Interviewer: A tyrosine on a target helix, near a histidine and a leucine, marks this site on a putative Fis-like DNA-binding protein from Gammaproteobacteria.

The target is: MKHPVTTGQESSAETQTLRDSVELAMNNYFEHLDGQDVNEVYQMVMSEVEAPLLEVVMRYTRDNQTKASQVLGLNRGTLRKKLKQYGLL

The starting antibody Fv is: VH: QVQLQQSGAEVKKPGESLKISCEASGYTSKEPLFGWVRQMPGKGLEWMGIIYPPKSKTRYSPPFQGQVTITADRSITTAYLEWSSLKASDTAMYYCARSDLLSVVFGLDPWGQGTLVTVSS VL: DIQMTQSPDSLAVSLGERATINCESSQTLLNENVKKSTLAWYQQKPGQPPKLLISWDSIRLSGVPDRFSGSGSGTSFTLTISSLQAEDVAVYYCQQLKKGRWTFGQGTRLEIK

Computed backbone of the complex, before any changes:
Amino acid sequence: MKHPVTTGQESSAETQTLRDSVELAMNNYFEHLDGQDVNEVYQMVMSEVEAPLLEVVMRYTRDNQTKASQVLGLNRGTLRKKLKQYGLL
Amino acid sequence: QVQLQQSGAEVKKPGESLKISCEASGYTSKEPLFGWVRQMPGKGLEWMGIIYPPKSKTRYSPPFQGQVTITADRSITTAYLEWSSLKASDTAMYYCARSDLLSVVFGLDPWGQGTLVTVSS
Amino acid sequence: DIQMTQSPDSLAVSLGERATINCESSQTLLNENVKKSTLAWYQQKPGQPPKLLISWDSIRLSGVPDRFSGSGSGTSFTLTISSLQAEDVAVYYCQQLKKGRWTFGQGTRLEIK
């Protein structure tokens, strides 16, 4: 199945893209907060994605910041700033 | 992952106050929601209310509005359920449960072990 | 307020047979953006807290056996256990969320016949 579809069948474990996960999570968020203050959602969501991205890439490169910056397409200064921001230094 | 630990069982008399707690440990999301659920002896589950600690927002089920107070600490890891004056009809099991608002999972997971509250003369 | 009604109140099914539990809501639970309903299913075994089985009307949580499945049509939902096992004896609850309010059905007690 290309995208998760409810058909009376089941299982989210079969196919769920990153895009689908974000959409489902955001709709979960808005269903709970219905009509509440929705400011700063951008930073909230980006930090949830960015932190694990950096963690995985640092593990993949065995903490080599130069290689990690190349993998991520970020300059090294930018990478170090983000690592500090998420407590990964 | 996240685990919820509730405060221990309570034996109280009518008219007494009570505050019970639910503490999250393990990985904690920055967007938690805590819910309190009552289960009277031999009965089903009744949601009492929820708290979204980051914005200090609460929402109560109508029968519980004005009957209990739900709060959370400023670190957003502990939620509380409080009565100012207990009644015998408050005898029940009280569960806390948690949701991560930035999750693909809709619903309450995990649940605490429950706090049994007995109110009798 | 949205009312949630389960049927039957209790059910006895032979081991290995199919168990079907129904839940109806007084209003649609459909989220048009994701085409799924804000409906969850819980299992509560004696002396234990509830356990989440099914999210978004049909999404089974990790660690939940394949014999459990959920389906729905916005106001009418079904939890199916395709081949009942002894450990499935429990009370089952549906639960909705719309507008930040949580409402449980009254529960369905499942026993071995």
């Amino acid at each position: 199945m290309k995208h998760p579809v409810t058909t009376g069948q089941e299982s989210s474990a079969e196919t769920q893209t990153l895009r689908d996960s974000v959409e489902l999570a955001m709709n979960n968020y808005f269903e709970h907060l219905d009509g509440q203050d929705v400011n700063e959602v951008y930073q909230m969501v980006m930090s949830e994605v960015e932190a694990p991205l950096l963690e995985v890439v640092m593990r993949y490169t065995r903490d080599n910041q130069t290689k990690a910056s190349q993998v991520l397409g970020l300059n090294r200064g930018t990478l170090r700033k983000k690592l500090k921001q998420y407590g990964l230094l | 992952q996240v685990q919820l630990q509730q405060s221990g069982a309570e034996v109280k008399k009518p008219g007494e106050s009570l505050k019970i707690s639910c503490e999250a440990s393990g990985y904690t999301s920055k967007e938690p929601l805590f819910g309190w659920v009552r289960q009277m002896p031999g009965k089903g589950l009744e949601w009492m209310g929820i708290i979204y600690p980051p914005k200090s927002k609460t929402r109560y089920s109508p029968p519980f509005q004005g009957q209990v107070t739900i709060t959370a600490d400023r670190s957003i890891t502990t939620a509380y359920l409080e009565w100012s004056s207990l009644k015998a009809s408050d005898t029940a099991m009280y569960y806390c449960a948690r949701s991560d608002l930035l999750s693909v999972v809709f619903g309450l997971d995990p649940w605490g072990q429950g706090t049994l509250v007995t109110v009798s003369s | 307020d949205i009312q949630m009604t389960q049927s039957p109140d209790s059910l006895a099914v032979s081991l290995g047979e199919r168990a079907t539990i129904n839940c109806e809501s007084s209003q649609t639970l459909l989220n048009e953006n994701v085409k799924k309903s804000t409906l969850a299913w819980y299992q509560q075994k004696p002396g234990q807290p509830p356990k989440l089985l099914i999210s978004w009307d049909s999404i089974r949580l990790s660690g939940v056996p394949d014999r459990f499945s959920g389906s729905g049509s916005g106001t009418s939902f079904t939890l199916t256990i395709s081949s009942l096992q002894a450990e499935d004896v429990a009370v089952y609850y549906c639960q909705q969320l719309k507008k930040g309010r949580w409402t449980f059905g009254q529960g369905t007690r499942l026993e071995i016949k």

Designer: All structures and binding outcomes here are computed, with no experiment behind them. Numbering runs sequentially along each chain. Antibody residues carry VH or VL; the rest, like that tyrosine, Tyr29, are the target's. The parent sequence is the best design so far.

Interviewer: VH Leu102 rests against Tyr29, Met44 and Glu48, and VL Asn33 hydrogen-bonds to Asn27. Which direction does binding move with VH Leu102→Lys + VL Asn33→Glu + VL Asp57→Phe?

Designer: Downward, in the prediction. The lysine pairs with Glu48 but leaves Tyr29, the pose shifts, and hydrogen bonds to Asn27 and Tyr29 disappear. The salt bridge apparently cannot repay those losses.

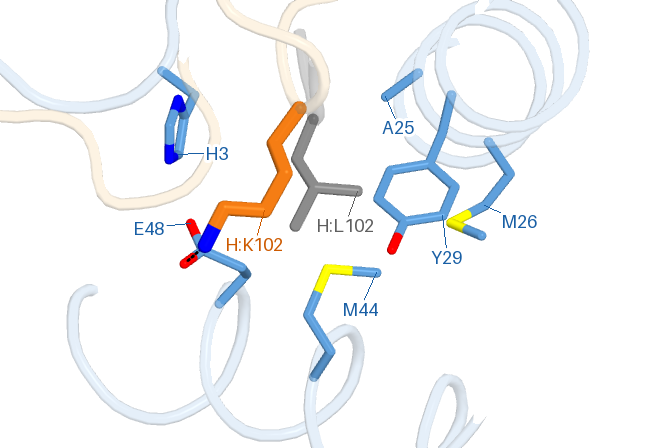
VH Leu102→Lys is shown near Tyr29, Met44 and Glu48, with the old side chain gray, the new orange and target residues blue. Dashes in these pictures mark polar contacts in a single prediction; some don't hold up in repeat predictions, and the text doesn't count them.

Interviewer: VH Leu101 touches Tyr29, His32 and Leu33; VL Trp56 covers Leu24, Asn27 and Asn28. Does VH Leu101→Tyr + VL Trp56→Tyr + VL Ile59→Gln outperform the parent sequence?

Designer: No, it is predicted to underperform. No reliable pose emerges, so contacts cannot explain why.

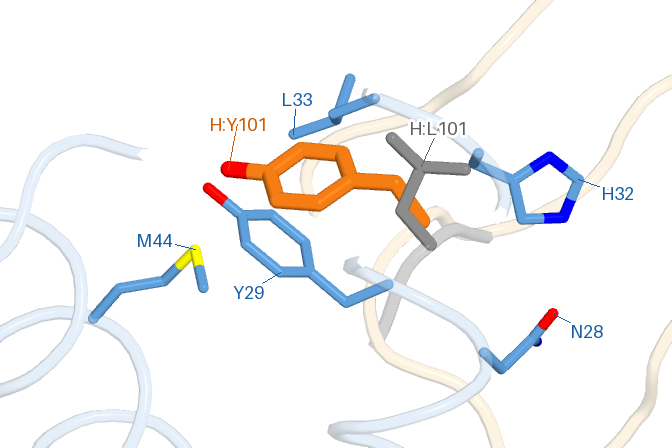
VH Leu101→Tyr is shown with Tyr29, His32 and Leu33.

Interviewer: VL Ile59 grazes Ser12 and Leu24. Would you keep or drop VH Leu102→Val + VL Trp56→Tyr + VL Ile59→Leu?

Designer: Drop it; predicted binding suffers. The valine misses Tyr29 and VL Tyr56 retains only Leu24, suggesting the smaller side chains cover too little.

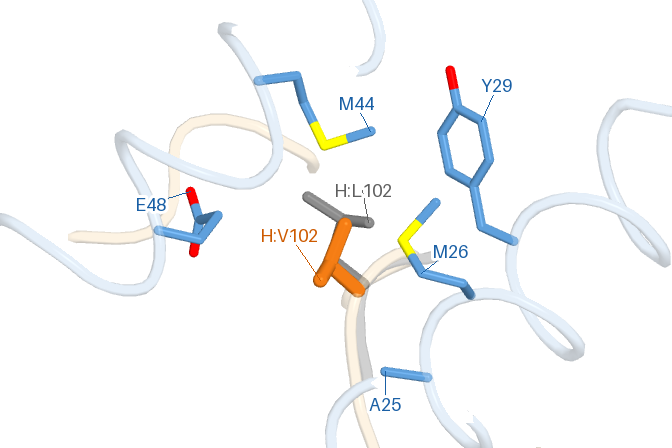
VH Leu102→Val is shown with Tyr29 and Met44.

Interviewer: VH Phe106 leans on His32. Does VH Leu102→His + VH Phe106→Lys + VL Asp57→Ser weaken binding?

Designer: Yes, predicted binding falls sharply. The pose is uncertain, though making two hydrophobic contact residues polar may be costly.

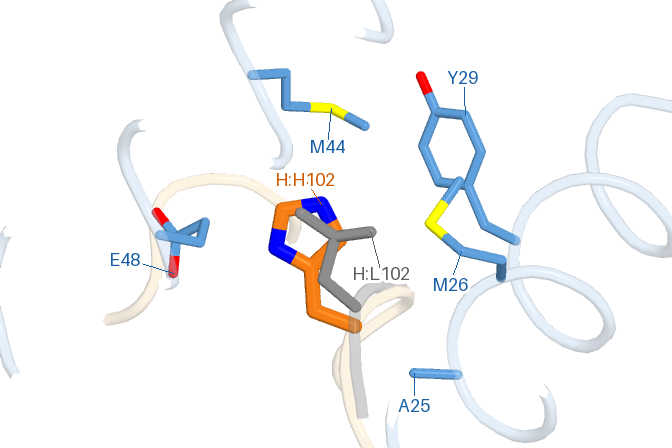
VH Leu102→His is shown with Tyr29 and Met44.

Interviewer: VL Val34 touches Glu23, Leu24 and Asn27. True or false: VH Leu102→Trp + VL Val34→Met makes a weaker binder.

Designer: True, as modelled. The tryptophan reaches Ala25, Met26 and Val45 but leaves Tyr29, while the methionine loses Glu23. Hydrogen bonds to Tyr29 and Asn27 also go, perhaps displaced by the added bulk.

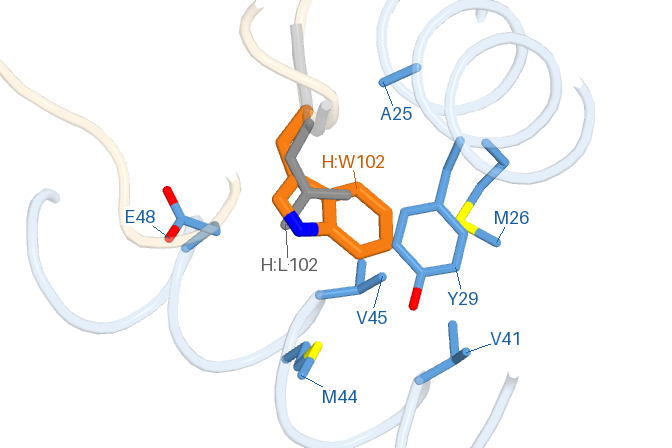
VH Leu102→Trp is shown with Ala25, Tyr29 and Val45.

Interviewer: VH Val104 meets Ser21 and Leu24, and VL Thr38 meets Glu31. Would VH Leu101→Ile + VH Val104→Pro + VL Thr38→Val hurt binding?

Designer: No, it's predicted to help, and all three enter the parent sequence. Each keeps its contacts, VH Leu102 gains Ala25, and VH Phe106 moves from His32 to Asn28. Proline may steady the loop, but no edit is isolated.

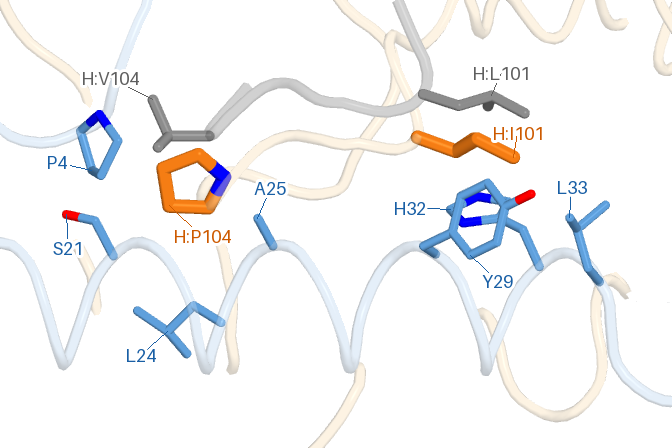
VH Leu101→Ile + VH Val104→Pro is shown with Ser21, Leu24, Tyr29 and His32.

Interviewer: VH Glu31 lies against Tyr29 and Met44, and VL Lys99 against Asp34. Which way does binding move with VH Glu31→Phe + VL Lys99→Arg?

Designer: Upward, by prediction, so both carry forward. The phenylalanine contacts Met44 and Glu48, the arginine makes a backbone hydrogen bond with the target's Glu31, and VH Lys57 pairs with Asp37. A neutral ring plausibly suits greasy Met44 and acidic Glu48 better than another acid does.

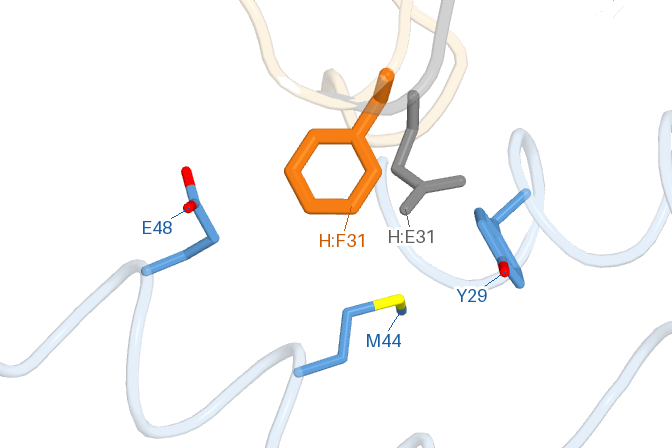
VH Glu31→Phe is shown with Tyr29, Met44 and Glu48.

Interviewer: VH Ser103 has a backbone hydrogen bond to Asn28, and VL Ile59 brushes Leu24. Does VH Ser103→Tyr + VL Ile59→His outperform the parent sequence?

Designer: No, it is expected to do far worse. Tyrosine might crowd the loop, but there is no trustworthy pose to check.

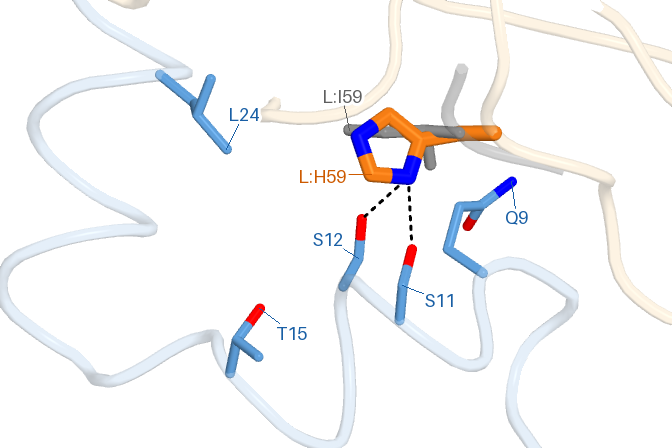
VL Ile59→His is shown with Ser12 and Leu24.

Interviewer: VH Leu102 now nestles among Ala25, Tyr29 and Met44. Keep or drop VH Leu102→Ala + VH Ser103→Gly?

Designer: Drop it; computed binding suffers greatly. The Asn28 bond survives, but alanine hardly reaches those three neighbours. Lost packing and glycine's flexibility could both contribute.

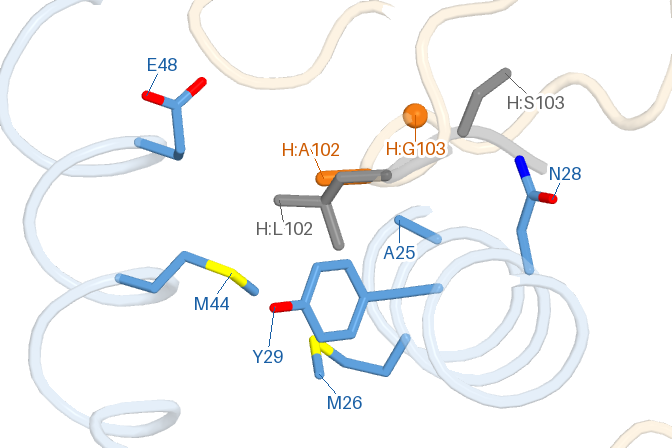
VH Leu102→Ala + VH Ser103→Gly is shown with Ala25, Asn28, Tyr29 and Met44.

Interviewer: VH Lys57 touches Leu33 and pairs with Asp37, VH Phe106 contacts Asn28, and VL Lys35 has no lasting partner. Does VH Lys57→Leu + VH Phe106→Leu + VL Lys35→Gln weaken binding?

Designer: No, predicted binding strengthens, and all three join the parent sequence. VH Leu57 settles on Gln36, VH Leu106 only skims the target, VH Lys55 reaches Leu33, and VH Arg59 bonds to Asp34's backbone. A better fit there may outweigh the lost salt bridge.

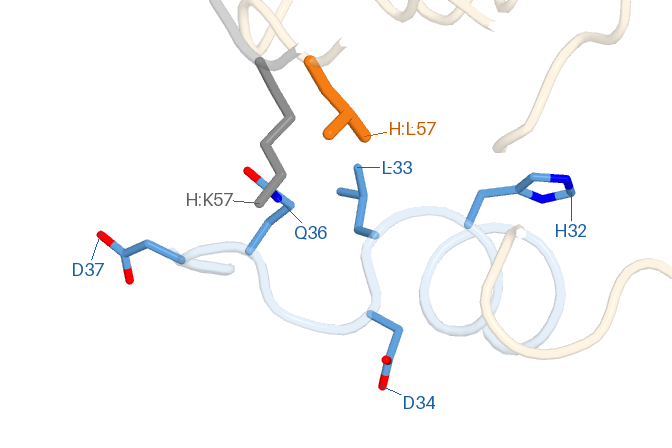
VH Lys57→Leu is shown with Leu33, Gln36 and Asp37.

Interviewer: VH Arg59 bonds to the backbones of His32 and Asp34; VH Ile101 spans Tyr29, His32 and Leu33. True or false: VH Arg59→Asn + VH Ile101→Val + VL Arg60→Asp makes a weaker binder.

Designer: True, the prediction is weaker. The asparagine loses those bonds and the valine loses Leu33, probably because both are too short.

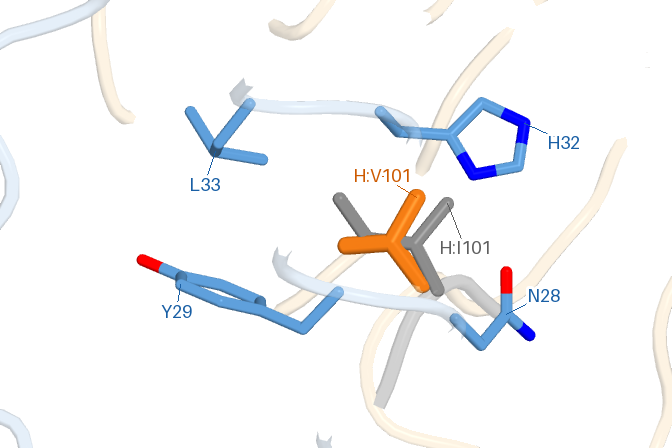
VH Ile101→Val is shown with Tyr29, His32 and Leu33.

Interviewer: VH Pro104 sits on Ser21 and Leu24, and VL Lys98 forms a salt bridge with Glu31. Would VH Pro104→Thr + VL Lys98→Tyr hurt?

Designer: No real effect is predicted, and the parent sequence stays. Threonine keeps the packing while tyrosine merely grazes Glu31, so neither the proline nor that bridge seems essential.

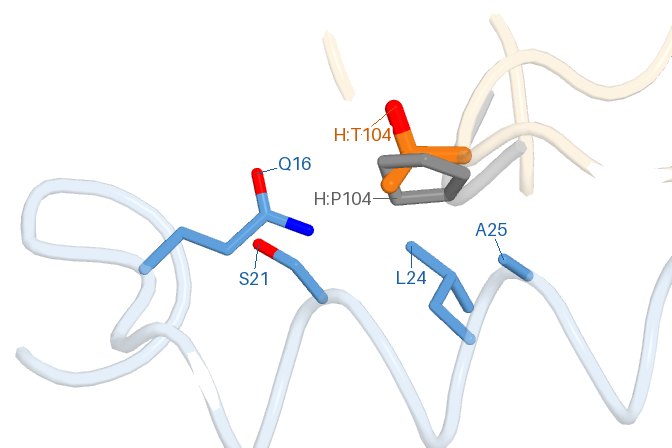
VH Pro104→Thr is shown with Ser21 and Leu24.

Interviewer: VH Leu57 contacts Gln36, and VH Leu106 skims Asn28 and His32. Where does binding go with VH Leu57→Asn + VH Leu106→Pro?

Designer: Steeply downward, as computed. The proline meets Asn28, but the asparagine leaves Gln36, VH Tyr52 and VH Lys55 leave Leu33, and VH Lys30 loses its bridge to Glu48. The grip around Leu33 appears to loosen.

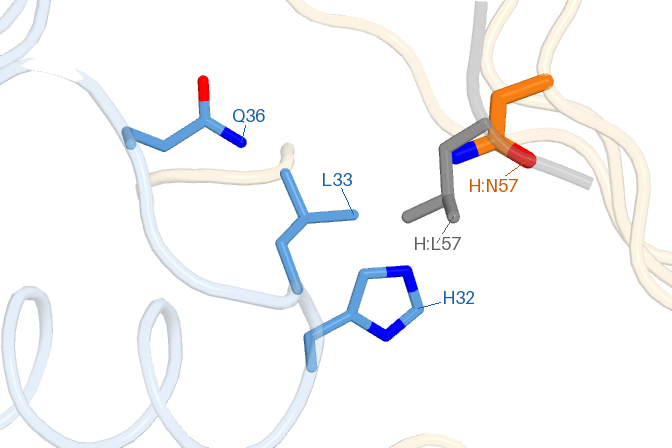
VH Leu57→Asn is shown with Leu33 and Gln36.

Interviewer: VH Phe31 covers Met44 and Glu48, and VL Asn31 hydrogen-bonds to the target's Asn27 and Glu31. Does VH Phe31→Leu + VL Asn31→Asp + VL Arg60→Asp outperform the parent sequence?

Designer: No, it is predicted to fall far short. The leucine keeps both contacts, but VL Asp31 faces the target's Glu31 without those bonds. Repulsion between the acids may explain why the pose shifts and salt bridges break.

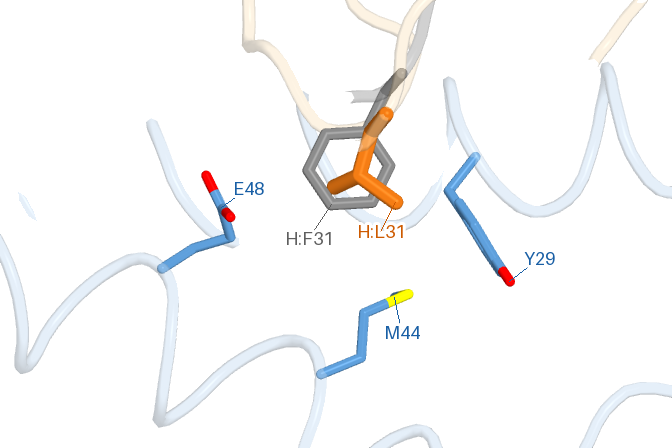
VH Phe31→Leu is shown with Met44 and Glu48.

Interviewer: VL Gly100 bonds to Glu31, backbone to backbone. Would you keep VH Leu57→Gln + VL Lys98→Thr + VL Gly100→Leu?

Designer: Drop it; modelled binding suffers. The glutamine bonds to Gln36 and the new leucine touches His32, but Glu31 loses that backbone bond and its salt bridge, and packing on Leu33 thins. Glycine may permit a closer approach.

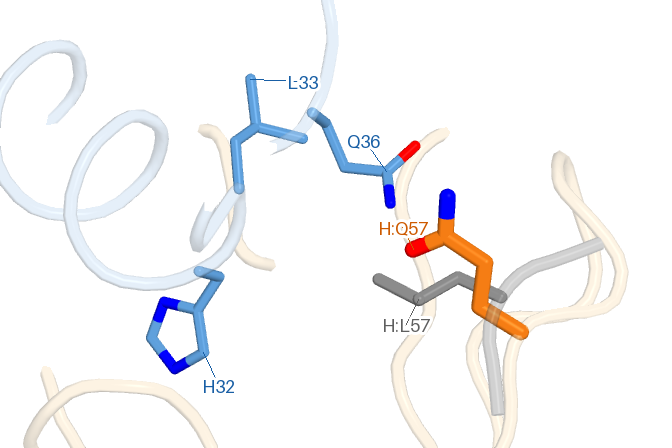
VH Leu57→Gln is shown with Leu33 and Gln36.

Interviewer: VH Tyr52 and VH Lys55 both touch Leu33. Does VH Tyr52→Phe + VH Lys55→Arg + VH Leu102→Trp weaken binding?

Designer: Yes, in the prediction. The phenylalanine adds Tyr29 and the arginine bonds to Asp37's backbone, but tryptophan again leaves Tyr29 and VH Ile101 loses Leu33. Wider contact seems a poor substitute for that central fit.

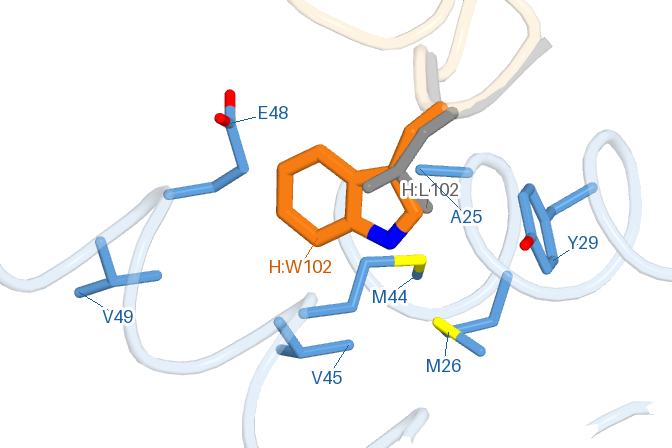
VH Leu102→Trp is shown with Tyr29, Met44 and Val45.

Interviewer: VL Asn33 still bonds to Asn27, and VL Ile59 now rests on Ser12 and Ala13. True or false: VH Leu102→Arg + VL Asn33→Thr + VL Ile59→Glu makes a weaker binder.

Designer: True, by prediction. The arginine keeps Tyr29 and pairs with Glu48, but the threonine lacks the hydrogen bond, the new glutamate makes no lasting contact, and VH Phe31 leaves Met44 and Glu48. Those losses probably outweigh the bridge.

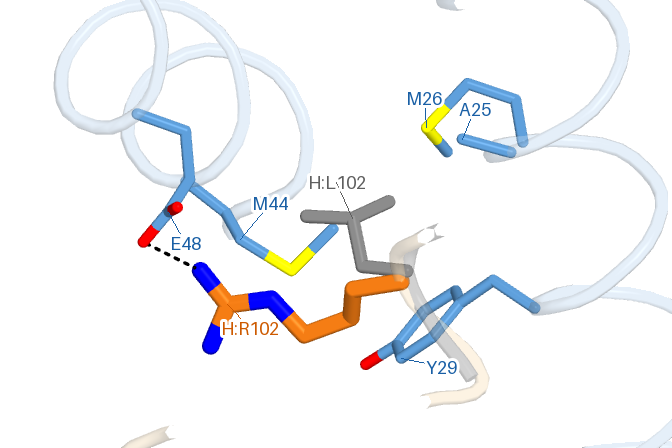
VH Leu102→Arg is shown with Tyr29, Met44 and Glu48.

Interviewer: Which design is best overall?

Designer: The one carrying VH Glu31→Phe + VH Lys57→Leu + VH Leu101→Ile + VH Val104→Pro + VH Phe106→Leu + VL Lys35→Gln + VL Thr38→Val + VL Lys99→Arg. Its predicted binding is far better than the start's, with a confidently modelled interface.

Its sequence is: VH: QVQLQQSGAEVKKPGESLKISCEASGYTSKFPLFGWVRQMPGKGLEWMGIIYPPKSLTRYSPPFQGQVTITADRSITTAYLEWSSLKASDTAMYYCARSDILSPVLGLDPWGQGTLVTVSS VL: DIQMTQSPDSLAVSLGERATINCESSQTLLNENVQKSVLAWYQQKPGQPPKLLISWDSIRLSGVPDRFSGSGSGTSFTLTISSLQAEDVAVYYCQQLKRGRWTFGQGTRLEIK

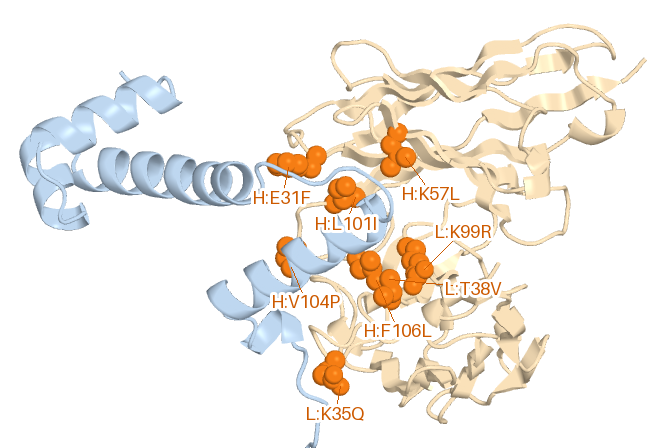
The final complex shows the target pale blue, the binder pale orange and changed side chains as orange spheres.

Interviewer: What does this target want from a binder?

Designer: The edits come in groups, so individual preferences are inferred. The predictions favor medium-sized aliphatic side chains at the centre: VH Ile101 against Tyr29, His32 and Leu33, and VH Leu102 against Ala25, Tyr29 and Met44. Around them, they favor hydrophobic cover from VH Phe31 on Met44, VH Leu57 on Gln36 and VL Trp56 on Leu24. They also favor hydrogen bonds from neutral VL Asn31 and VL Asn33 and long VH Arg59, with small VH Ser103 and VL Gly100 making backbone bonds.

They disfavor shrinking, enlarging or charging VH Leu102, placing an acid beside the target's Glu31, and trading central packing for a salt bridge to Glu48.